# Mutating an antibody against a cyanobacterial MerR regulator

An arginine on one of the target's helices makes a natural landmark for this site. In the starting model, aspartates from the antibody's light chain pair with its charge while a heavy-chain glutamine hydrogen-bonds to it. The target is a MerR family transcriptional regulator from Cyanophyceae, possibly just one domain of it, and the binder is an antibody Fv.

Target sequence: MVTTEMKGLLKIGEVAAVSHLPIKTIRYYEEIGLLTPAVRRSEANYRLFEPNVLGRLAFIKRSQSLGLSLREIQEILAVHDQGQLPCDDVKQNLQQKVQ

Starting antibody: VH: QVQLVQSGAEVKKPGASVKVSCKASGYTLSGPFFSWVRQAPGQGLEWMGVILSARRTQYAQKLQGRVTMTTDTSTSTAYMELRSLRSDDTAVYYCARQYFNYFHVWGQGTTVTVSS VL: DIQMTQSPSSLSASVGDRVTITCRASEDIYTVLSWYQQKPGKAPKLLIYAASFLLTGVPSRFSGSGSGTDFTLTISSLQPEDFATYYCQQDKDPSTFGQGTKLEIK

Modelled complex:
């Protein structure tokens, strides 16, 4: 039985098929925290993914093909995941550390 | 508040080069990507390329070989240089700050006119 | 490169009308699509990201929908300030824009 909360969620095999990434790559990205906002756990404790994970994976794949490291990609995703532009908060934090 | 301020209008002859600057204020260039987009008179938007880092760029295939995009982190300035100019390079050139997959902050635009 | 085709290229409408603009991708772009508004002489302005999420400050009369290859921007009750050109943009790889839809006062 599928609950309303699980409606539209994807299993790792479905994510792999659509994104054209190996399951082991998706699992690795999840394990190192690149996918955290888009990952849920079922009651059977297997990974479920919100559909927005596909856009996130596309960004990661493109960035790696252009030579960004996973660390650089993590930093960009961390800024995005805050839901805000980093301009004012980052500026204030840098000024505080200088003082 | 991030602002992008671009260099002034340019008039060039065919075969010349142009270098447009885009200065970020209120934030350093150590953060997200910068993209360049141009718009010919009466035409739509055309993506030119993105600066991912100092040595990591991606250019539109149409412009490969004629365009160079760079940054100077000490002045928080991005640059776009277009070489071997043709009359159909006449356009307004925009820089835009790219967060993830979208362009949130845009420069005011730089008009480049290429006429014989 | 992924091609983006907008329909219609232009339309005339009256204040209060419901307007629908479509964008079709040549391949699956998931929801990696944004909508921009551009007024004459101005830089484009982001309205909608990830196909359906309104940027903070964008009026609720704007909505976006779609996934895969077919996407829609809807203005539920057109206002005088909405007369502009609208562009869709994919950034799955590499970034491309639709040709634009010019929305004019009837």
């Amino acid at each position: 039985m599928v609950t309303t909360e699980m409606k539209g969620l994807l299993k790792i095999g479905e994510v792999a098929a659509v994104s054209h990434l190996p399951i082991k790559t998706i699992r690795y990205y999840e394990e190192i925290g690149l996918l955290t906002p888009a990952v849920r756990r079922s009651e059977a404790n297997y990974r479920l993914f919100e559909p927005n994970v596909l856009g996130r994976l596309a960004f990661i794949k493109r960035s790696q093909s252009l030579g960004l490291s996973l660390r650089e990609i993590q930093e960009i995703l961390a800024v995005h995941d805050q839901g805000q532009l980093p301009c004012d908060d980052v500026k204030q934090n840098l000024q505080q550390k200088v003082q | 508040q991030v602002q992008l301020v671009q260099s002034g209008a340019e008039v060039k002859k065919p075969g010349a080069s142009v270098k447009v600057s885009c200065k970020a204020s209120g934030y350093t260039l150590s953060g997200p990507f910068f993209s360049w987009v141009r718009q010919a008179p009466g035409q739509g938007l055309e993506w030119m390329g993105v600066i991912l880092s100092a040595r990591r760029t991606q250019y539109a295939q149409k412009l490969q070989g004629r365009v160079t995009m760079t940054t100077d982190t000490s002045t928080s300035t991005a640059y776009m240089e277009l070489r071997s100019l043709r009359s159909d390079d006449t356009a307004v050139y925009y820089c835009a700050r790219q967060y993830f997959n979208y362009f949130h902050v845009w420069g005011q635009g730089t008009t480049v006119t290429v006429s014989s | 490169d992924i091609q983006m085709t907008q329909s219609p290229s232009s339309l005339s409408a009256s204040v209060g009308d419901r307007v629908t603009i479509t964008c079709r991708a040549s391949e699956d772009i998931y929801t990696v699509l944004s909508w921009y508004q551009q007024k004459p002489g101005k830089a484009p302005k982001l309205l909608i990201y990830a196909a359906s999420f309104l940027l903070t400050g964008v009026p609720s009369r704007f909505s976006g929908s779609g996934s895969g290859t077919d996407f829609t921007l809807t203005i539920s009750s057109l206002q005088p300030e909405d007369f502009a050109t609208y562009y869709c943009q994919q950034d799955k790889d590499p970034s491309t824009f639709g040709q634009g839809t010019k929305l004019e006062i009837k």

Every structure and binding effect here comes from computation, not experiment. Residues are numbered sequentially along each chain, without an antibody numbering scheme, so the landmark arginine is target R62. Each mutant is built on and compared with the parent, meaning the best design up to that point.

## Light-chain T31N

Light-chain T31, in CDR-L1, makes no lasting contact with the target. The T31N mutant is predicted to perform better than the parent, and it becomes the new parent.

The asparagine hydrogen-bonds to the backbone of target P51 and rests against target L54. Its amide reaches farther than threonine's hydroxyl, which probably lets it find that backbone. The pose also moves, adding a backbone hydrogen bond between heavy-chain F100 and target H80, so the benefit may not all be local.

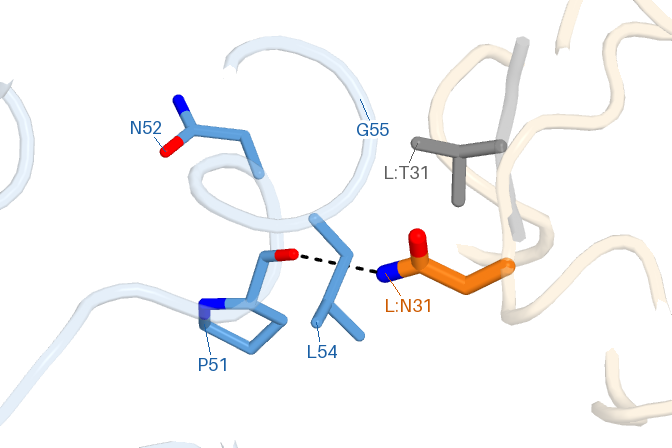
Light-chain T31N, with the old side chain in gray, the new one in orange, and target P51, N52, L54 and G55 in blue. Throughout, dashed lines are the polar contacts of just the one model drawn; the text counts only contacts that most of the models share.

## Light-chain S95E

In CDR-L3, light-chain S95 only grazes target R62. When S95E is applied, the modelled interaction with the target weakens, so the parent stays.

The glutamate does form a salt bridge with R62, but the pose shifts and heavy-chain contacts with target G67, V79 and P86 are lost. With light-chain D91 and D93 already serving this arginine, another acid may add too little to pay for the rearrangement.

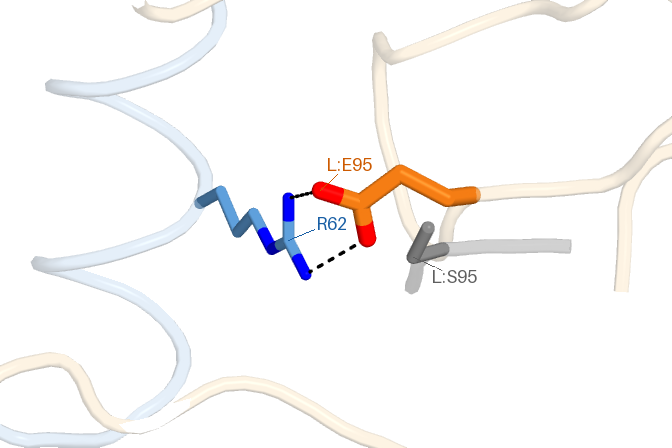
Light-chain S95E beside target R62.

## Light-chain Y49V/S95P

Light-chain Y49, a framework residue, lies against target P86 and hydrogen-bonds to its backbone, while light-chain S95 sits at the fringe of target R62. Adding Y49V/S95P is expected to make binding weaker, and the pair is dropped.

Valine loses touch with the target, and proline still only brushes R62. In the shifted pose, light-chain D91 loses its backbone hydrogen bond to that arginine. The missing tyrosine or a stiffer CDR-L3 could be responsible.

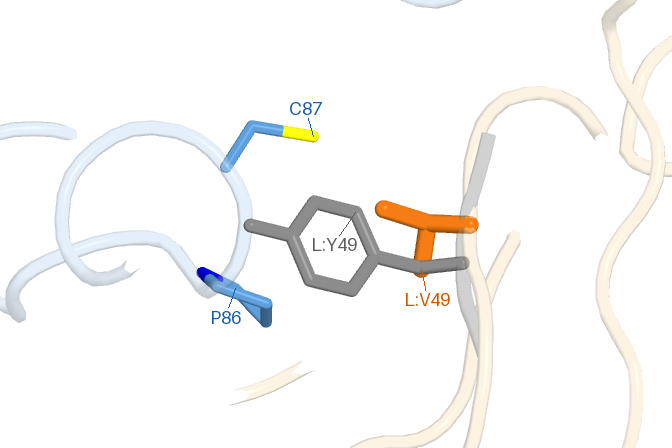
Light-chain Y49V with target P86 and C87.

## Light-chain K92Y

Light-chain K92 sits between the CDR-L3 aspartates and makes only glancing contact with target A58 and R62. In the predictions, K92Y appears to compromise binding severely, and it is rejected.

The mutant has no reliable pose, so there are no new contacts to interpret. A bulky ring might disturb the loop that holds R62, but that is a guess.

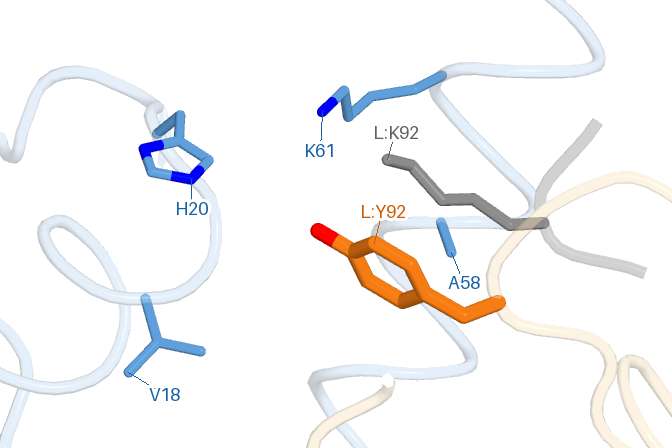
Light-chain K92Y with target V18, H20, A58 and K61.

## Heavy-chain F103L

Heavy-chain F103 belongs to CDR-H3 but does not consistently touch the target. The F103L mutant is predicted to outperform the parent and takes its place.

Leucine does not engage the target either, so contacts do not explain the gain. A smaller hydrophobic side chain may help the loop settle within the antibody.

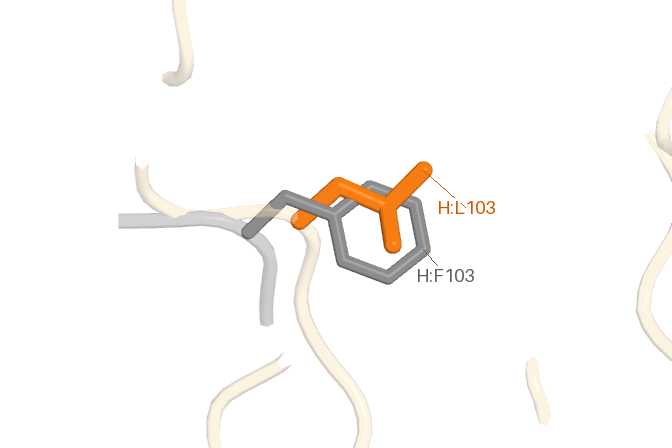
Heavy-chain F103L, with no target residue close enough to draw.

## Heavy-chain Q58W/light-chain T56Y

Heavy-chain Q58, in CDR-H2, hydrogen-bonds to target R62 and leans on target L66. Light-chain T56, in CDR-L2, skims target C87, D88 and D89. With both mutations applied, predicted binding weakens, and neither is kept.

The pose moves and tryptophan spreads across target F59, R62, S63 and L66, but the hydrogen bond to R62 is gone. The tyrosine remains peripheral. Broader packing may be a poor trade for that polar contact, though the mutations are not tested separately.

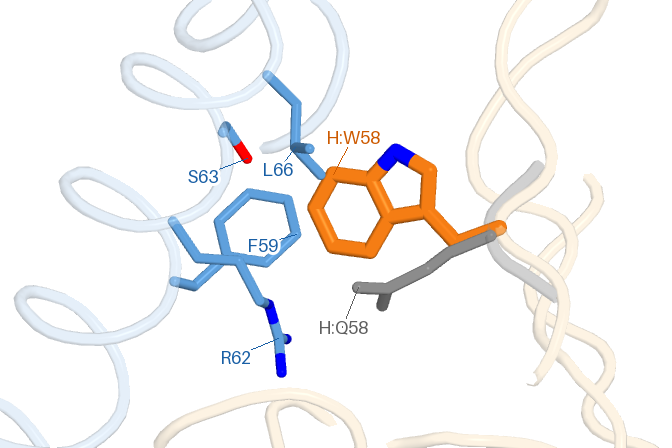
Heavy-chain Q58W with target F59, R62, S63 and L66, the old binder laid onto the new pose.

## Heavy-chain N101Y

Heavy-chain N101, in CDR-H3, nestles against target G55 and hydrogen-bonds to its backbone. Adding N101Y should loosen binding, according to the model, so asparagine stays.

Tyrosine still touches G55 but makes no hydrogen bond there, and the bond between the heavy-chain F100 backbone and target H80 also disappears. A glycine leaves the helix backbone accessible, which probably suits a compact amide better than a large ring.

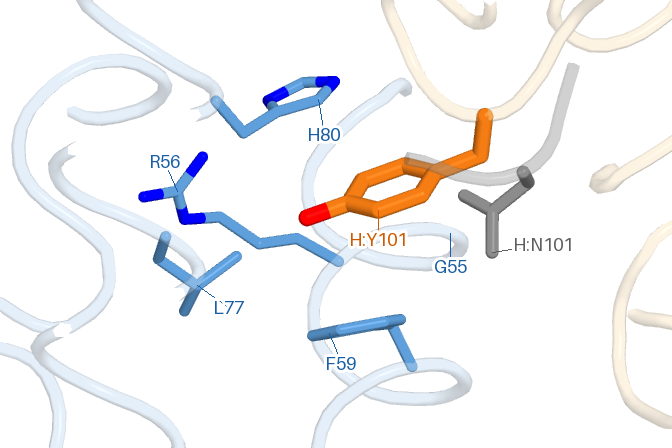
Heavy-chain N101Y with target G55, R56, F59, L77 and H80.

## Heavy-chain Q58L/light-chain Y30K

Heavy-chain Q58 contacts target R62 and L66. Light-chain Y30, in CDR-L1, covers target V18, S19 and L54 and hydrogen-bonds to the S19 backbone. The computed effect of this pair is a large loss of binding, and the parent is retained.

Leucine hardly reaches R62, and lysine lies against target H20 instead of the tyrosine's patch. As the pose shifts, heavy-chain N101 also lets go of target G55. Both mutations remove a hydrogen bond and packing, so either could drive the loss.

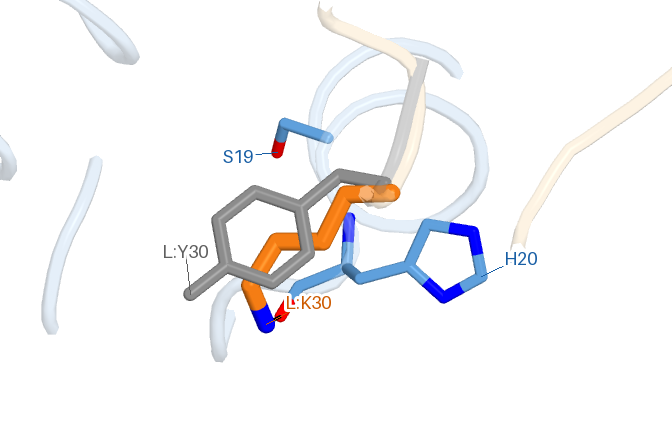
Light-chain Y30K with target S19 and H20, the old binder laid onto the new pose.

## Light-chain D93W

Light-chain D93, in CDR-L3, sits against target R62 and forms a salt bridge with it. Against the target, the D93W mutant is predicted to perform far worse than the parent, and it is discarded.

Tryptophan still touches the arginine but cannot balance its charge. The pose changes too, pulling heavy-chain F33 off target V79 and H80. Charge pairing seems to matter more here than surface area.

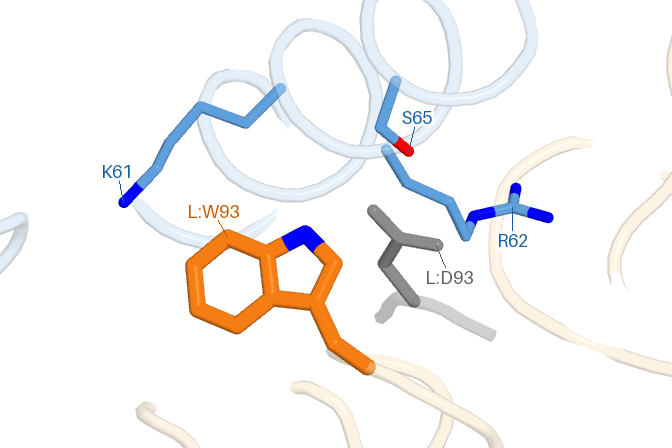
Light-chain D93W with target K61, R62 and S65.

## Heavy-chain Y99K/light-chain N31S

Heavy-chain Y99, in CDR-H3, packs against target H80, L85 and P86 and hydrogen-bonds to the H80 backbone. Light-chain N31 holds target P51 and L54. When these mutations are applied, predicted binding falls sharply, so both are left behind.

Lysine only skirts target Q84, L85 and C87, and serine makes no stable contact. In the altered pose, hydrogen bonds from heavy-chain F100 and N101 vanish as well. Losing a ring and shortening a polar side chain plausibly both hurt, but their shares are unknown.

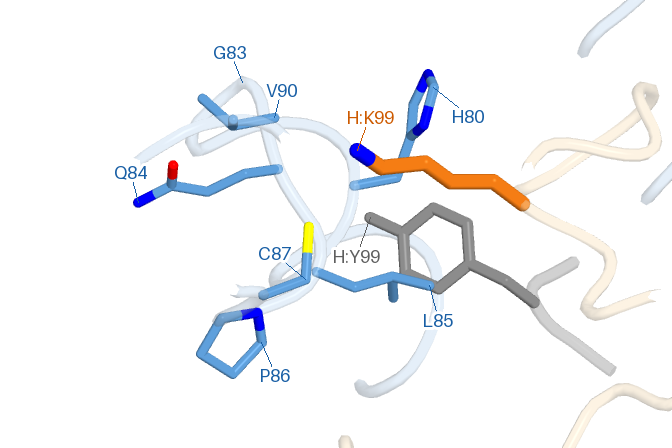
Heavy-chain Y99K with target H80, G83, Q84, L85, P86, C87 and V90.

## Light-chain D28I

Light-chain D28, in CDR-L1, hydrogen-bonds to target H20. Adding D28I is expected to make binding much weaker, and the parent stands.

Isoleucine cannot hydrogen-bond through its side chain and loses contact with the target. The pose shifts, and heavy-chain N101 comes away from target G55. The aspartate may help position the whole antibody from the edge of the site.

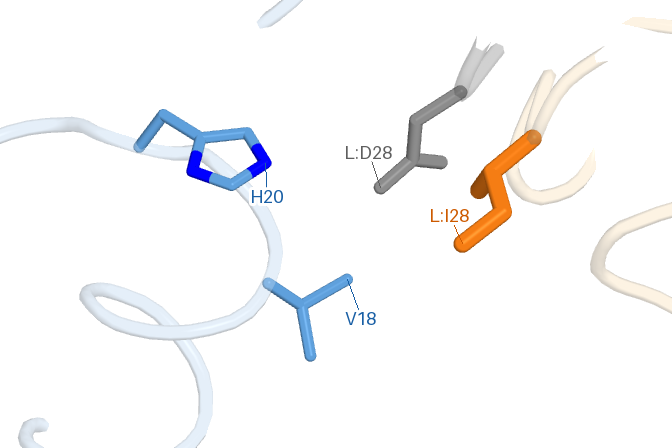
Light-chain D28I with target V18 and H20.

## Heavy-chain Y99H/F100L

These CDR-H3 neighbors share target H80, each packing and hydrogen-bonding there. Heavy-chain Y99 also covers target L85 and P86, while heavy-chain F100 touches target L77. In the model, Y99H/F100L appears to boost binding, and this mutant becomes the parent.

Histidine hydrogen-bonds to target H80 and the backbones of target G83 and L85, while packing against H80, Q84 and L85. Leucine keeps the backbone bond to H80 and touches target R56 and F59. Elsewhere, heavy-chain R55 gains a salt bridge with target E72. A compact ring that can both donate and accept hydrogen bonds looks well suited to this target loop, although neither mutation can be credited alone.

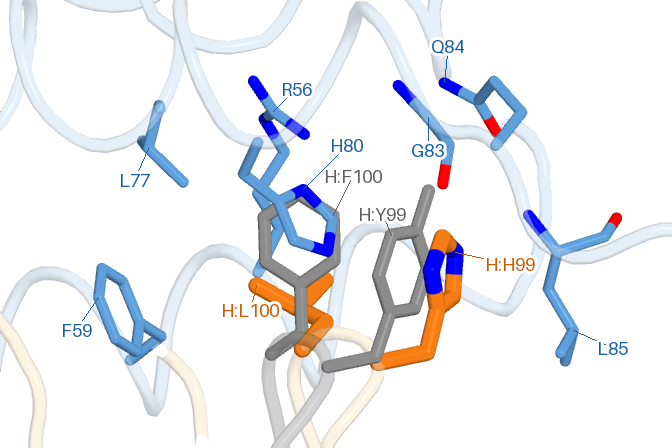
Heavy-chain Y99H/F100L with target R56, F59, L77, H80, G83, Q84 and L85.

## Light-chain Y30G

In this parent, light-chain Y30 packs against target V18, S19 and L54 and hydrogen-bonds to target K61 and the S19 backbone. The Y30G mutant is predicted to perform worse than the parent and is set aside.

Glycine keeps only a faint contact with V18. Together with the earlier lysine mutant, this suggests that the patch favors tyrosine's combination of a flat ring and a hydroxyl.

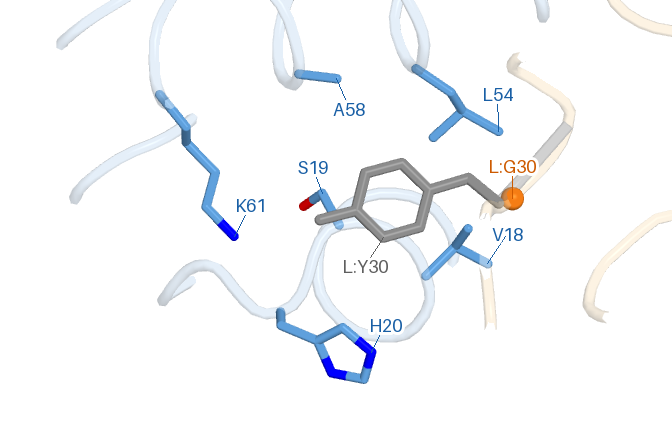
Light-chain Y30G with target V18, S19, H20, L54, A58 and K61.

## Light-chain L54I

Light-chain L54, in CDR-L2, just brushes target D88. When L54I is applied, modelled binding stays about the same, so the parent is kept.

Isoleucine makes no persistent contact. A swap between similar side chains at the rim probably has little to gain or lose.

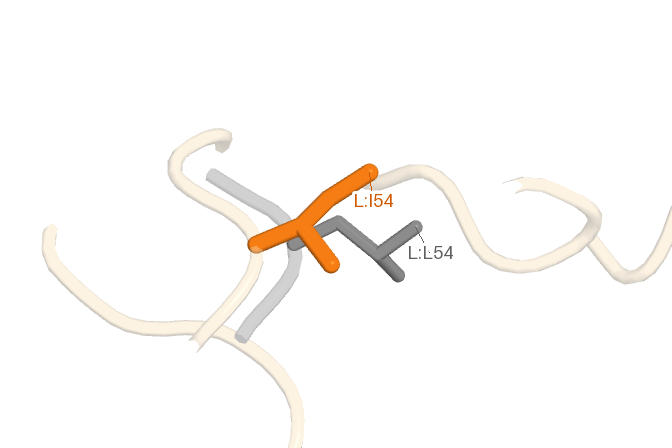
Light-chain L54I, with no target residue near enough to show.

## Heavy-chain S30T

Heavy-chain S30, in CDR-H1, hydrogen-bonds to the backbone of target V79. Adding S30T should make little difference to predicted binding, and it is not adopted.

Threonine only grazes target V79, Q82 and G83, and the hydrogen bond is lost. That bond apparently contributes little, perhaps because water can replace it.

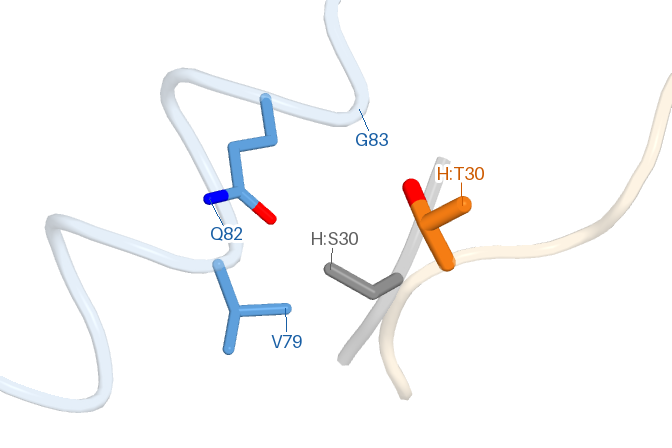
Heavy-chain S30T with target V79, Q82 and G83.

## Heavy-chain F33L

Heavy-chain F33, also in CDR-H1, rests on target I76 and H80. In the computation, F33L appears to be neutral, and phenylalanine stays.

Leucine packs against target F59 instead. One hydrophobic contact seems able to stand in for another in this part of the site.

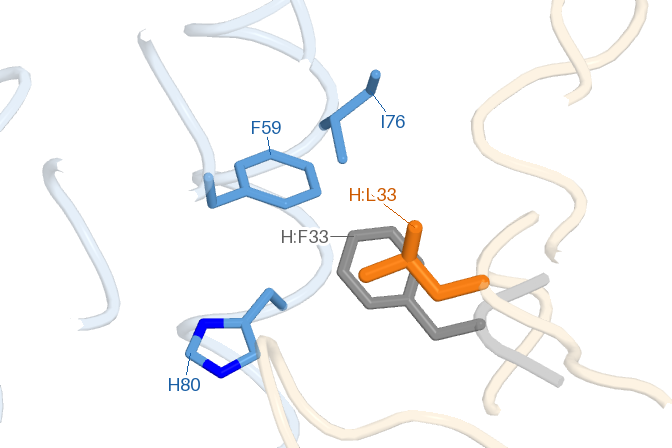
Heavy-chain F33L with target F59, I76 and H80.

## Heavy-chain L100G

Heavy-chain L100 touches target R56, F59 and H80, and its backbone hydrogen-bonds to H80. The L100G mutant is predicted to perform on par with the parent, which is retained.

Glycine gives up the packing but keeps the backbone bond. The pose adjusts, with heavy-chain R56 taking over the salt bridge to target E72 from heavy-chain R55. The backbone may matter more than the side chain here, or the new pose may compensate. Either way, this hints that histidine drove the Y99H/F100L gain, without proving it.

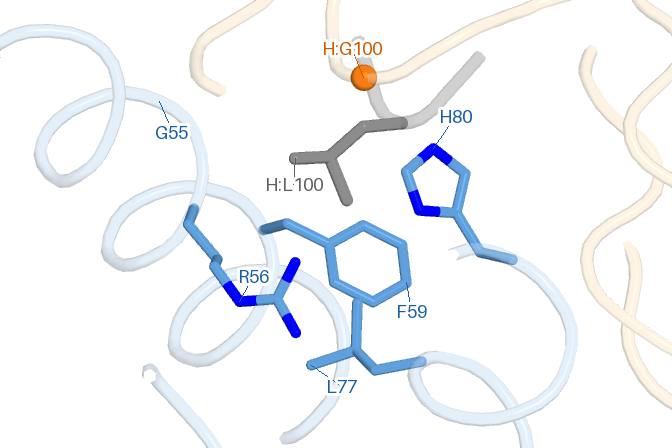
Heavy-chain L100G with target G55, R56, F59, L77 and H80.

## Heavy-chain S30E

Heavy-chain S30 still has its hydrogen bond to the target V79 backbone. When S30E is applied, predicted binding is essentially unchanged, and serine stays.

Glutamate makes only slight contact with V79. As with threonine, losing the hydrogen bond carries no clear cost, suggesting a tolerant position.

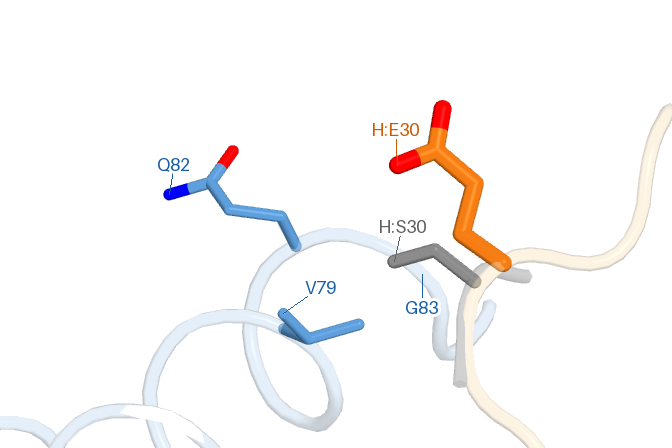
Heavy-chain S30E with target V79, Q82 and G83.

## The best design overall

The best design carries light-chain T31N and heavy-chain Y99H/F100L/F103L. It is predicted to bind far better than the starting antibody, and its interface is modelled with confidence.

Its sequence: VH: QVQLVQSGAEVKKPGASVKVSCKASGYTLSGPFFSWVRQAPGQGLEWMGVILSARRTQYAQKLQGRVTMTTDTSTSTAYMELRSLRSDDTAVYYCARQHLNYLHVWGQGTTVTVSS VL: DIQMTQSPSSLSASVGDRVTITCRASEDIYNVLSWYQQKPGKAPKLLIYAASFLLTGVPSRFSGSGSGTDFTLTISSLQPEDFATYYCQQDKDPSTFGQGTKLEIK

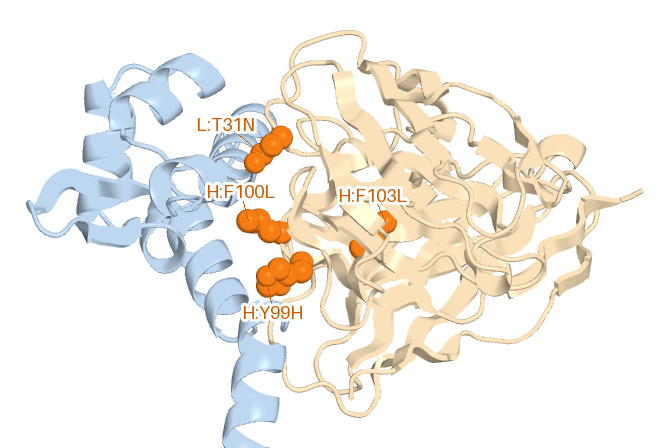
The whole final complex, with the target in pale blue, the binder in pale orange, and side chains that differ from the start as orange spheres.

## What this target wants from a binder

At target R62, the predictions favor the existing partners: light-chain D91 and D93 for charge and, less certainly, heavy-chain Q58 for a hydrogen bond. Around target V18 to H20, they favor a hydrogen-bonding aspartate at light-chain 28 and tyrosine at light-chain 30.

Accessible target backbone suits compact polar side chains: asparagine at light-chain 31 for P51, asparagine at heavy-chain 101 for G55, and histidine at heavy-chain 99 for the stretch from H80 to L85. Leucine is preferred to phenylalanine at heavy-chain 103, for reasons the contacts do not reveal. Heavy-chain 30, 33 and 100 and light-chain 54 tolerate the replacements tried in the best design.

The predictions argue against crowding R62 with another acid at light-chain 95, placing bulky aromatics at light-chain 92 and 93 or heavy-chain 101, and stripping the side chain from light-chain 30. Above all, they favor keeping well-placed polar contacts over trading them for hydrophobic bulk.